Q: The target is a bacterial Knr4/Smi1-like domain-containing protein.

Target sequence: MAKNADESAVAEAVERLKSLAEEVEDLTVEFSKPVTAAEVAKLEKKFKLKLPPSYVHFIRTYGTFKVLHGGRELIGMEEPGFLRAAAPDASDAVNGDDPDVEEAINEALFFQRADDDAVDNFWCFNPRDVTPEGEMGVVGYYHDETFELPQLLGTKNARHFRAFPAHIVEVIDELIENFAEA

Starting minibinder sequence: SLFRFIFIKRLKEYLTEEQIKNLEELIKNFEEAKRMAAKYGMTPEEQEDFIIYVQIMLSGKASPYLERIKKNHKKILPVFAKVIKELEKQQ

The predicted pose of the binder on its target:
Amino acid sequence: MAKNADESAVAEAVERLKSLAEEVEDLTVEFSKPVTAAEVAKLEKKFKLKLPPSYVHFIRTYGTFKVLHGGRELIGMEEPGFLRAAAPDASDAVNGDDPDVEEAINEALFFQRADDDAVDNFWCFNPRDVTPEGEMGVVGYYHDETFELPQLLGTKNARHFRAFPAHIVEVIDELIENFAEA
Amino acid sequence: SLFRFIFIKRLKEYLTEEQIKNLEELIKNFEEAKRMAAKYGMTPEEQEDFIIYVQIMLSGKASPYLERIKKNHKKILPVFAKVIKELEKQQ
């Protein structure tokens, strides 16, 4: 049951993605098994934090998913992990000498990979950008150092950045737009 | 790539309004922007790439020159960081 506008927008975007896969040759969408409440609790214990409610709803409903075209992965969601474990050399080229930035990088949790250039690029939750409702701002890490993580922390003005629902809707709709223009 | 396209669109969102204003003022005068980049060791060719990088950051749109900028990115990013910090000090 969709409980709010964000859940409805995400559900509608997922349906648009499924429809696209029916229309576009060699485009497939693969969903995992939905994640259980016990599995969510295990993840939260591992990271010692509460995951964003919108993300939890998503993986509890749909699991994770992959989008492939011609066998090549365009979108890949993964079990969350610390960015530092996957990218030990992660840095911020603009604010990297700020110890608060370094700590935020150490706390960043990736949840999505885009590997369309054979390099690992990650979308991450920033636990330092948390709304009262528990939603976290989403930041990108660009592993090959072209446009490095100057955005990992957002601004120092404590501005909340887009959370998971707006992020995943944008990802899906940009994918759809790319195939509509082909 | 999809990630790169979305990533570039979001770059401006992570700058403060003051940083945006300072960068916009800087690139209104390309000769001054080139002098600033040269101060931090950029060659004339790299200075052009620096200006294009700032334009990408401010517009949120990819550039036909993106692959050339990628070749020089390891020098561009540290200079961009130094320029931002210097512009903040000039206030």

A: All structures and binding effects discussed here are computed predictions, not laboratory measurements.

Q: Is the binder's L2F/P78I variant stronger or weaker than the starting design?

A: Stronger, by prediction. In helix 1, L2 lies against target E174 and L175; F2 keeps L175 and makes a backbone hydrogen bond to target D116. In helix 5, P78 has no steady partner, whereas I78 reaches target A93. The pose also shifts, giving binder F7 and Y14 new contacts. Neither mutation can be credited alone, and both carry forward.

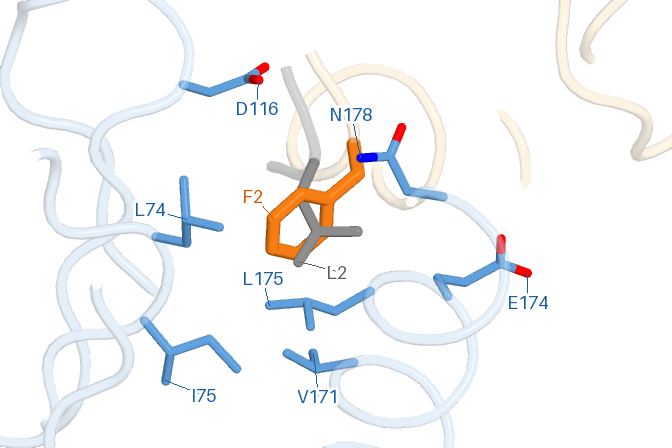
L2F near target D116, E174 and L175, with the old side chain gray, the new one orange and target residues blue. The close-ups each come from a single predicted structure, whose polar contacts are dashed; only those that persist from model to model count as bonds in the text.

Q: Would F7D tighten or loosen the grip on the target?

A: Loosen it greatly, the prediction says. F7, in helix 1, rests against target G140, Y142, T146 and E148, while the variant cannot be placed reliably. Aspartate probably sacrifices that packing and brings a negative charge near target E148.

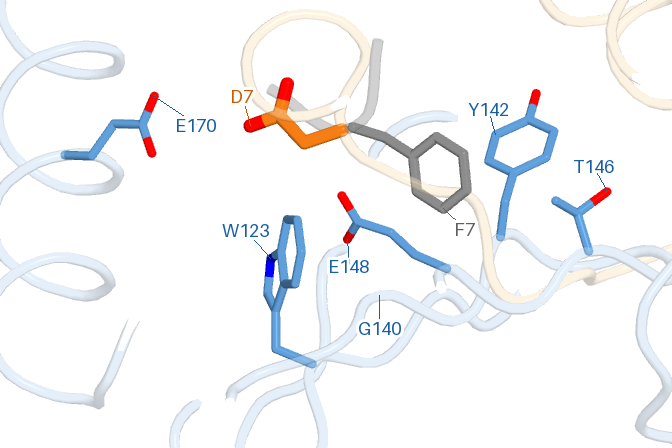
F7D laid onto the earlier design's pose, near target G140, Y142, T146 and E148.

Q: True or false: compared with the best design so far, F5Y changes binding very little.

A: False; predicted binding deteriorates. Either ring at this helix 1 position touches target E174. Elsewhere, binder S1 loses its backbone hydrogen bond to target D116, and binder F7 loses target T146. How the added hydroxyl would cause this is unclear.

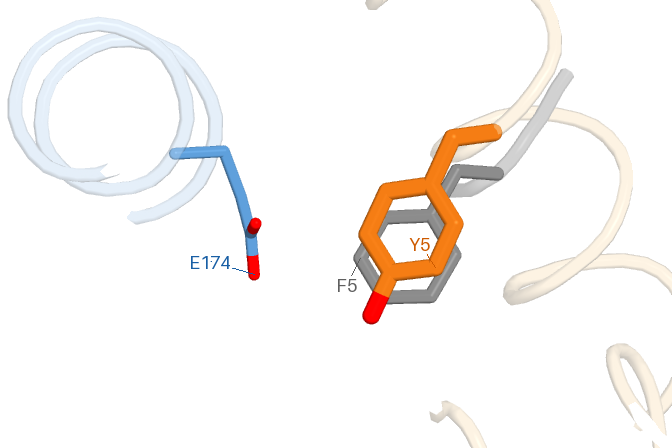
F5Y beside target E174.

Q: Choose one label for L15D/E67Q: beneficial, detrimental or neutral.

A: Detrimental, with a large predicted loss. The binder's loop residue L15 touches target L153, and E67 in helix 5 sits near the like-charged target D117. The variant has no dependable pose. Putting a charge against leucine may outweigh any relief from repulsion, though the effects are not separated.

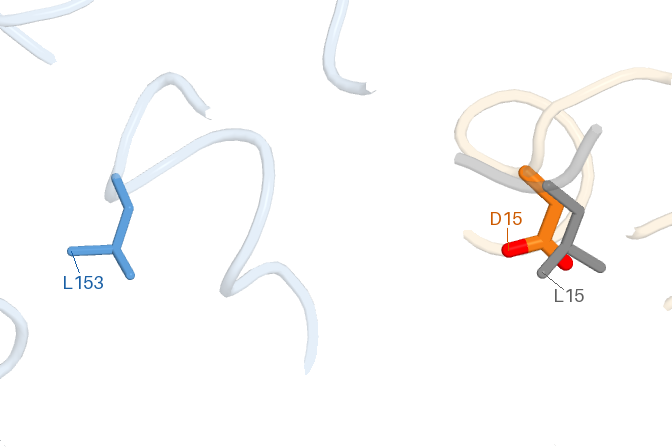
L15D beside target L153.

Q: I'm thinking about A81V for the binder. Is it worth it?

A: Not for binding; little change is expected. In helix 5, A81 grazes target V94 and L152. Valine settles against V94, but binder S1 loses its hydrogen bond to target D116. The extra packing brings no evident net gain, so A81 stays.

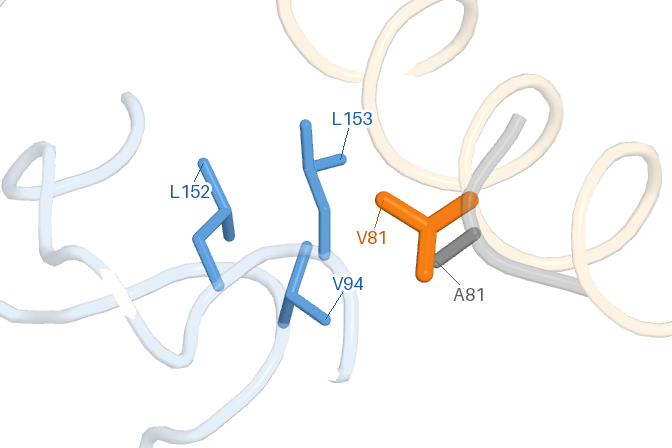
A81V near target V94, L152 and L153.

Q: Is F2L/F80L a stronger or weaker binder than the best design so far?

A: Stronger in the prediction, and both mutations carry forward. Position 2 returns to leucine, trading contacts with target D116 and L175 for packing against E174. In helix 5, L80 touches target L153 just as F80 does. Leucine may fit better at either site, but the contacts do not settle which.

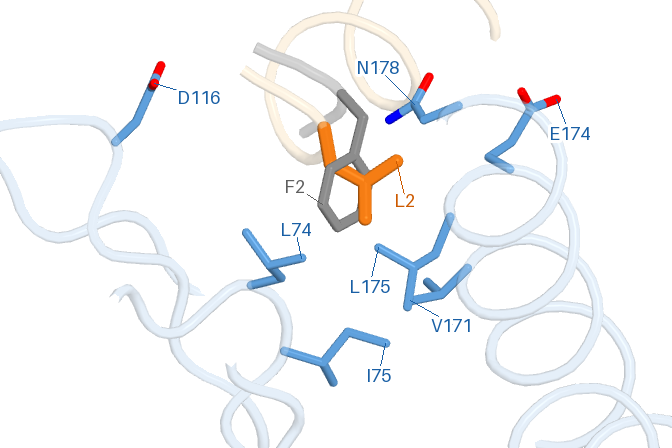
F2L near target D116, E174 and L175.

Q: Would I6F/E13R tighten or loosen the grip?

A: It is predicted to loosen it sharply. In helix 1, I6 nestles against target W123, V171 and E174, while E13 forms a salt bridge with target R162. No trustworthy pose emerges for the variant. Phenylalanine may crowd its site, and arginine would face another positive charge; either could be responsible.

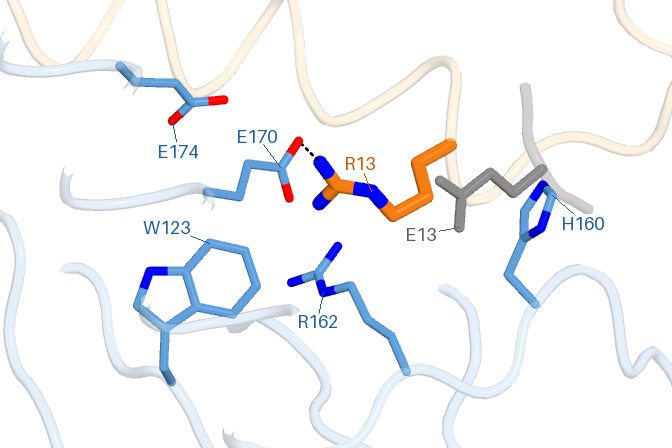
E13R near target H160 and R162.

Q: True or false: F7S makes little difference to binding.

A: False; computed binding falls steeply. F7's ring covers target G140, Y142, T146 and E148, and with serine the binder's placement becomes uncertain. Serine is uncharged, so lost hydrophobic bulk is a likely explanation for both this result and F7D.

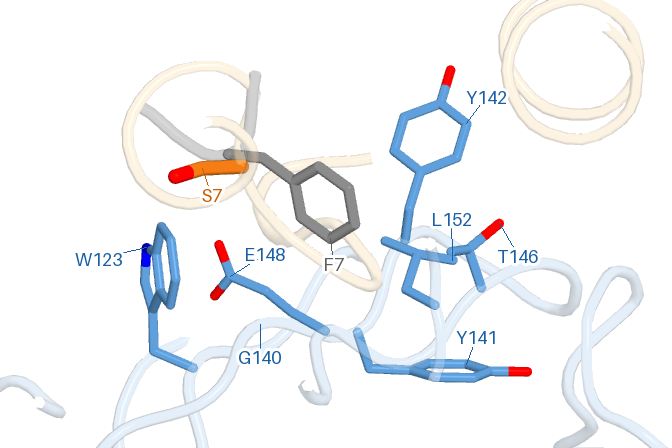
F7S laid onto the earlier design's pose, near target G140, Y142, T146 and E148.

Q: Is F3R/F7Q beneficial, detrimental or neutral?

A: Highly detrimental, as modelled. F3, in helix 1, sits among target A114, N121, F122, W123, G140, Y141 and Y142. Arginine keeps several of these and hydrogen-bonds to the backbone of F122 and Y141. Binder Q7 retains only target E148, adding a hydrogen bond there. The new polar bonds apparently cannot replace the aromatic packing.

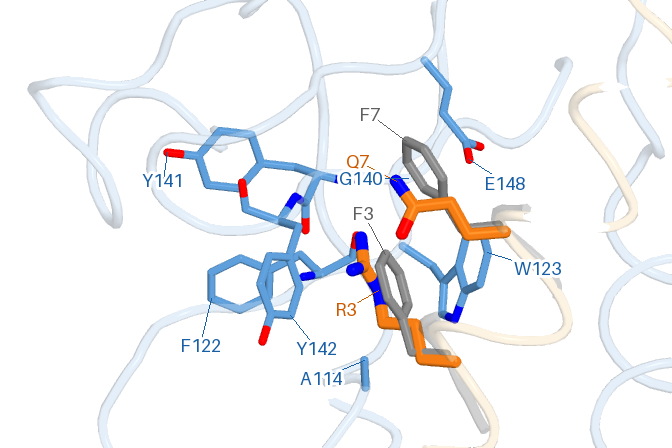
F3R/F7Q near target F122, W123, Y141 and E148.

Q: Would F3T/R10H be worth making?

A: Probably not; binding is predicted to fall a long way. Threonine keeps only target A114 and W123 from F3's broad site. R10, also in helix 1, lies along target W123 and R162, hydrogen-bonds to H167 and forms a salt bridge with E170. Histidine hydrogen-bonds to R162 and E170 but loses the bridge. Both replacements may be too short.

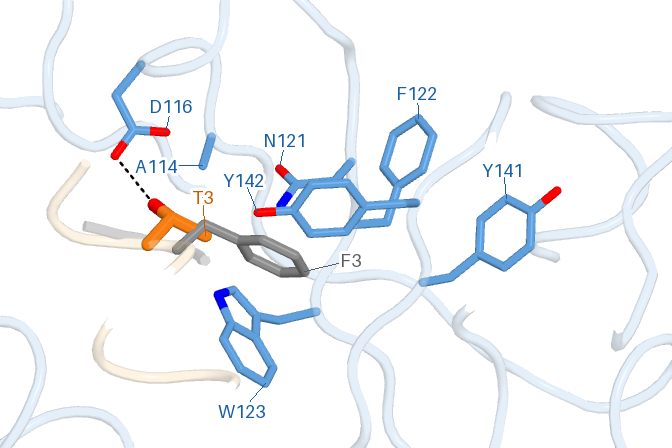
F3T near target A114, F122, W123 and Y142.

Q: Is R10H/K70H stronger or weaker than the best design so far?

A: Weaker, by prediction. H10 keeps target W123 and R162 but loses H167 and trades the E170 salt bridge for a hydrogen bond. In helix 5, K70 pairs with target D117, whereas H70 leans on target Y142. Losing the charge pairs plausibly costs binding, though neither mutation is isolated.

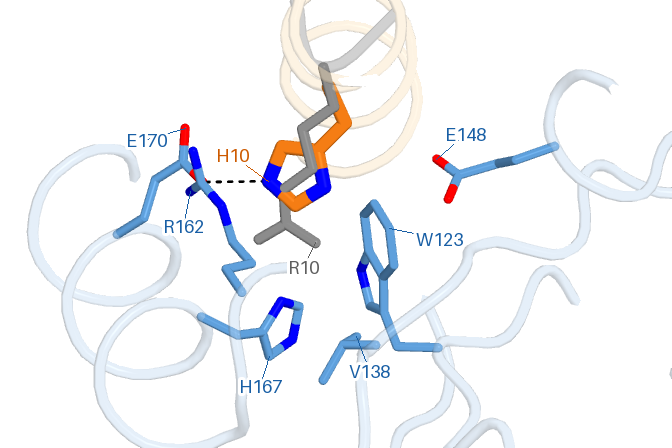
R10H near target W123, R162, H167 and E170.

Q: Would F3M/I6N tighten or loosen the hold on the target?

A: A much looser hold is expected. M3 keeps target A114, N121, F122 and W123 but misses G140 through Y142. N6 only brushes target W123 and E174, and loses V171. Helix 1 seems to need well-fitting nonpolar side chains around the target's tryptophan.

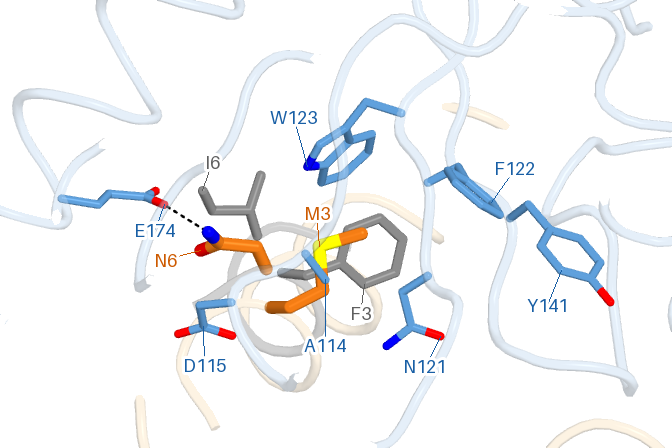
F3M/I6N near target A114, F122, W123 and E174.

Q: True or false: Y14S/H73E leaves binding about where it is.

A: False; modelled binding worsens. Y14, in helix 1, lies across target E148, L149 and P150 and hydrogen-bonds to the E148 backbone. Serine merely skims target T155. In helix 5, E73 keeps H73's contact with target Y142 and adds a hydrogen bond. The missing tyrosine ring is a plausible cause, but the new charge could also matter.

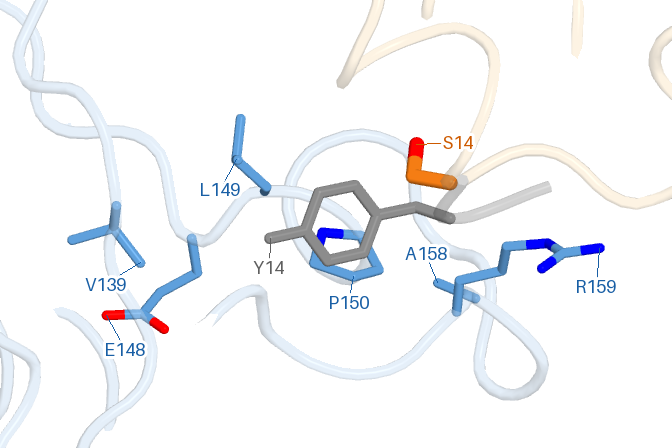
Y14S near target E148, L149 and P150.

Q: Which label fits F3Y/F5Q: beneficial, detrimental or neutral?

A: Detrimental, according to the prediction. Y3 hydrogen-bonds to the backbone of target Y141 and Y142 but loses N121 and F122. Q5 stays against target E174, hydrogen-bonding to it and N178. Meanwhile, binder F7 loses target G140 and Y142, and binder K9 loses its salt bridge to target E170. The new bonds may come at the expense of helix 1's overall fit.

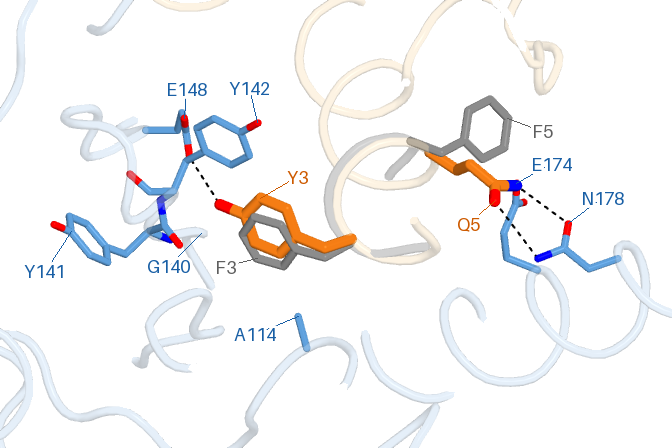
F3Y/F5Q near target Y141, Y142, E174 and N178.

Q: What about F5K? Is it worthwhile?

A: Probably not; a large drop in binding is predicted. Lysine might seem a natural partner for target E174, but it gives up F5's contact there and hydrogen-bonds to target N178 instead. Binder F3 and Y14 also lose some packing. Together with F5Y, this suggests that the site prefers a wholly nonpolar ring.

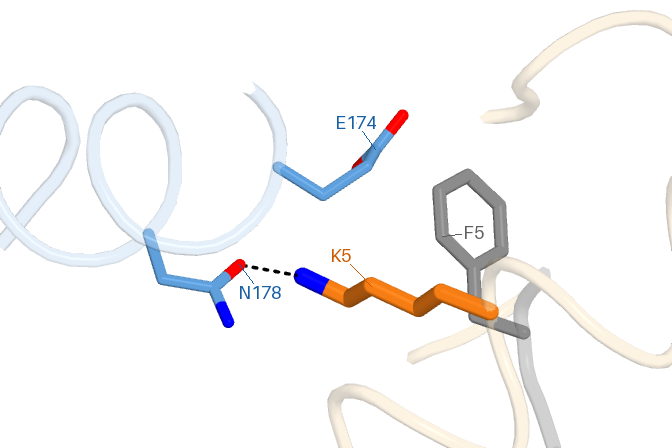
F5K near target E174 and N178.

Q: Is R4M a stronger or weaker binder than the best design so far?

A: Stronger, as computed, and it carries forward. In helix 1, R4 touches target Y142 and forms a salt bridge with target D116. Methionine keeps Y142, while binder K70 takes over the pairing with D116. Binder F7 trades target Y142 for L152, and binder Q19 gains a hydrogen bond to target N157. Nonpolar packing may suffice at position 4 when another residue supplies the charge.

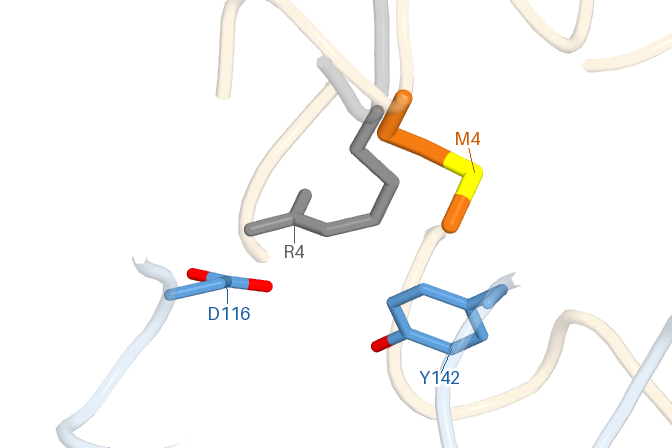
R4M near target D116 and Y142.

Q: Would F7V/T16I tighten or loosen the grip?

A: Loosen it, the prediction indicates. V7 touches target W123 in place of F7's partners G140, E148 and L152. Binder loop position 16 hardly reaches target N157 with either side chain, and binder Q19 loses its hydrogen bond there. Valine is hydrophobic but probably too short to replace the ring, although T16I may contribute.

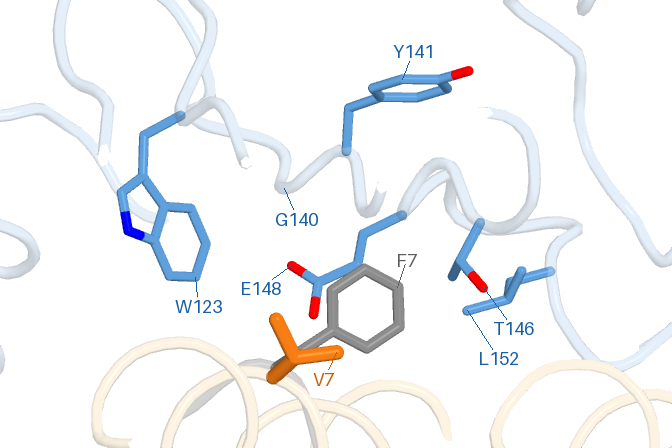
F7V near target W123, G140, E148 and L152.

Q: Which design ranks highest overall?

A: The one from the R4M round, which differs from the start by R4M/P78I/F80L. Its predicted binding is far better than the starting design's, and its interface is modelled with confidence.

Its sequence: SLFMFIFIKRLKEYLTEEQIKNLEELIKNFEEAKRMAAKYGMTPEEQEDFIIYVQIMLSGKASPYLERIKKNHKKILIVLAKVIKELEKQQ

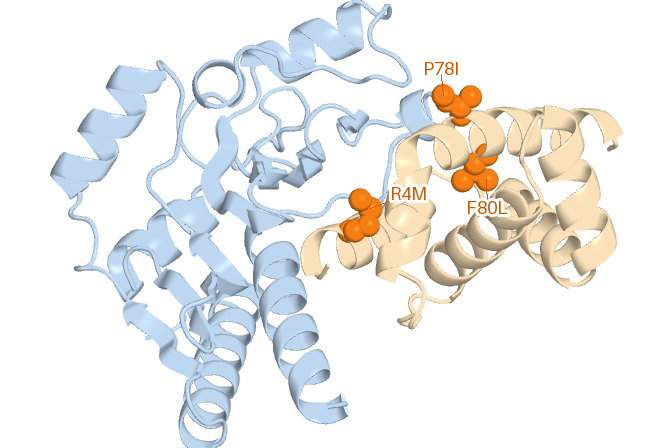
The whole final complex, with the target pale blue, the binder pale orange and the R4M/P78I/F80L side chains as orange spheres.

Q: What does this target want from a binder?

A: The predictions favor a nonpolar face on helix 1: phenylalanine at 3 against target W123 and Y142, phenylalanine at 7 against target G140, E148 and L152, and isoleucine at 6 against target W123 and V171. Binder L2, M4 and F5 flank these, and Y14 covers target E148 through P150.

Around that face, they favor complementary charges: binder K9 and R10 with target E170, binder E13 with target R162, and binder K70 with target D116. Aliphatic side chains complete the interface, with binder I78 on target V94 and binder L15 and L80 on target L153.

They disfavor variants that shrink the aromatic residues, put polar groups at binder positions 3, 5, 6, 7 or 15, or break the salt bridges of binder R10 and E13, though much of that evidence comes from paired mutations. New hydrogen bonds repeatedly fail to make up for lost packing in predicted binding.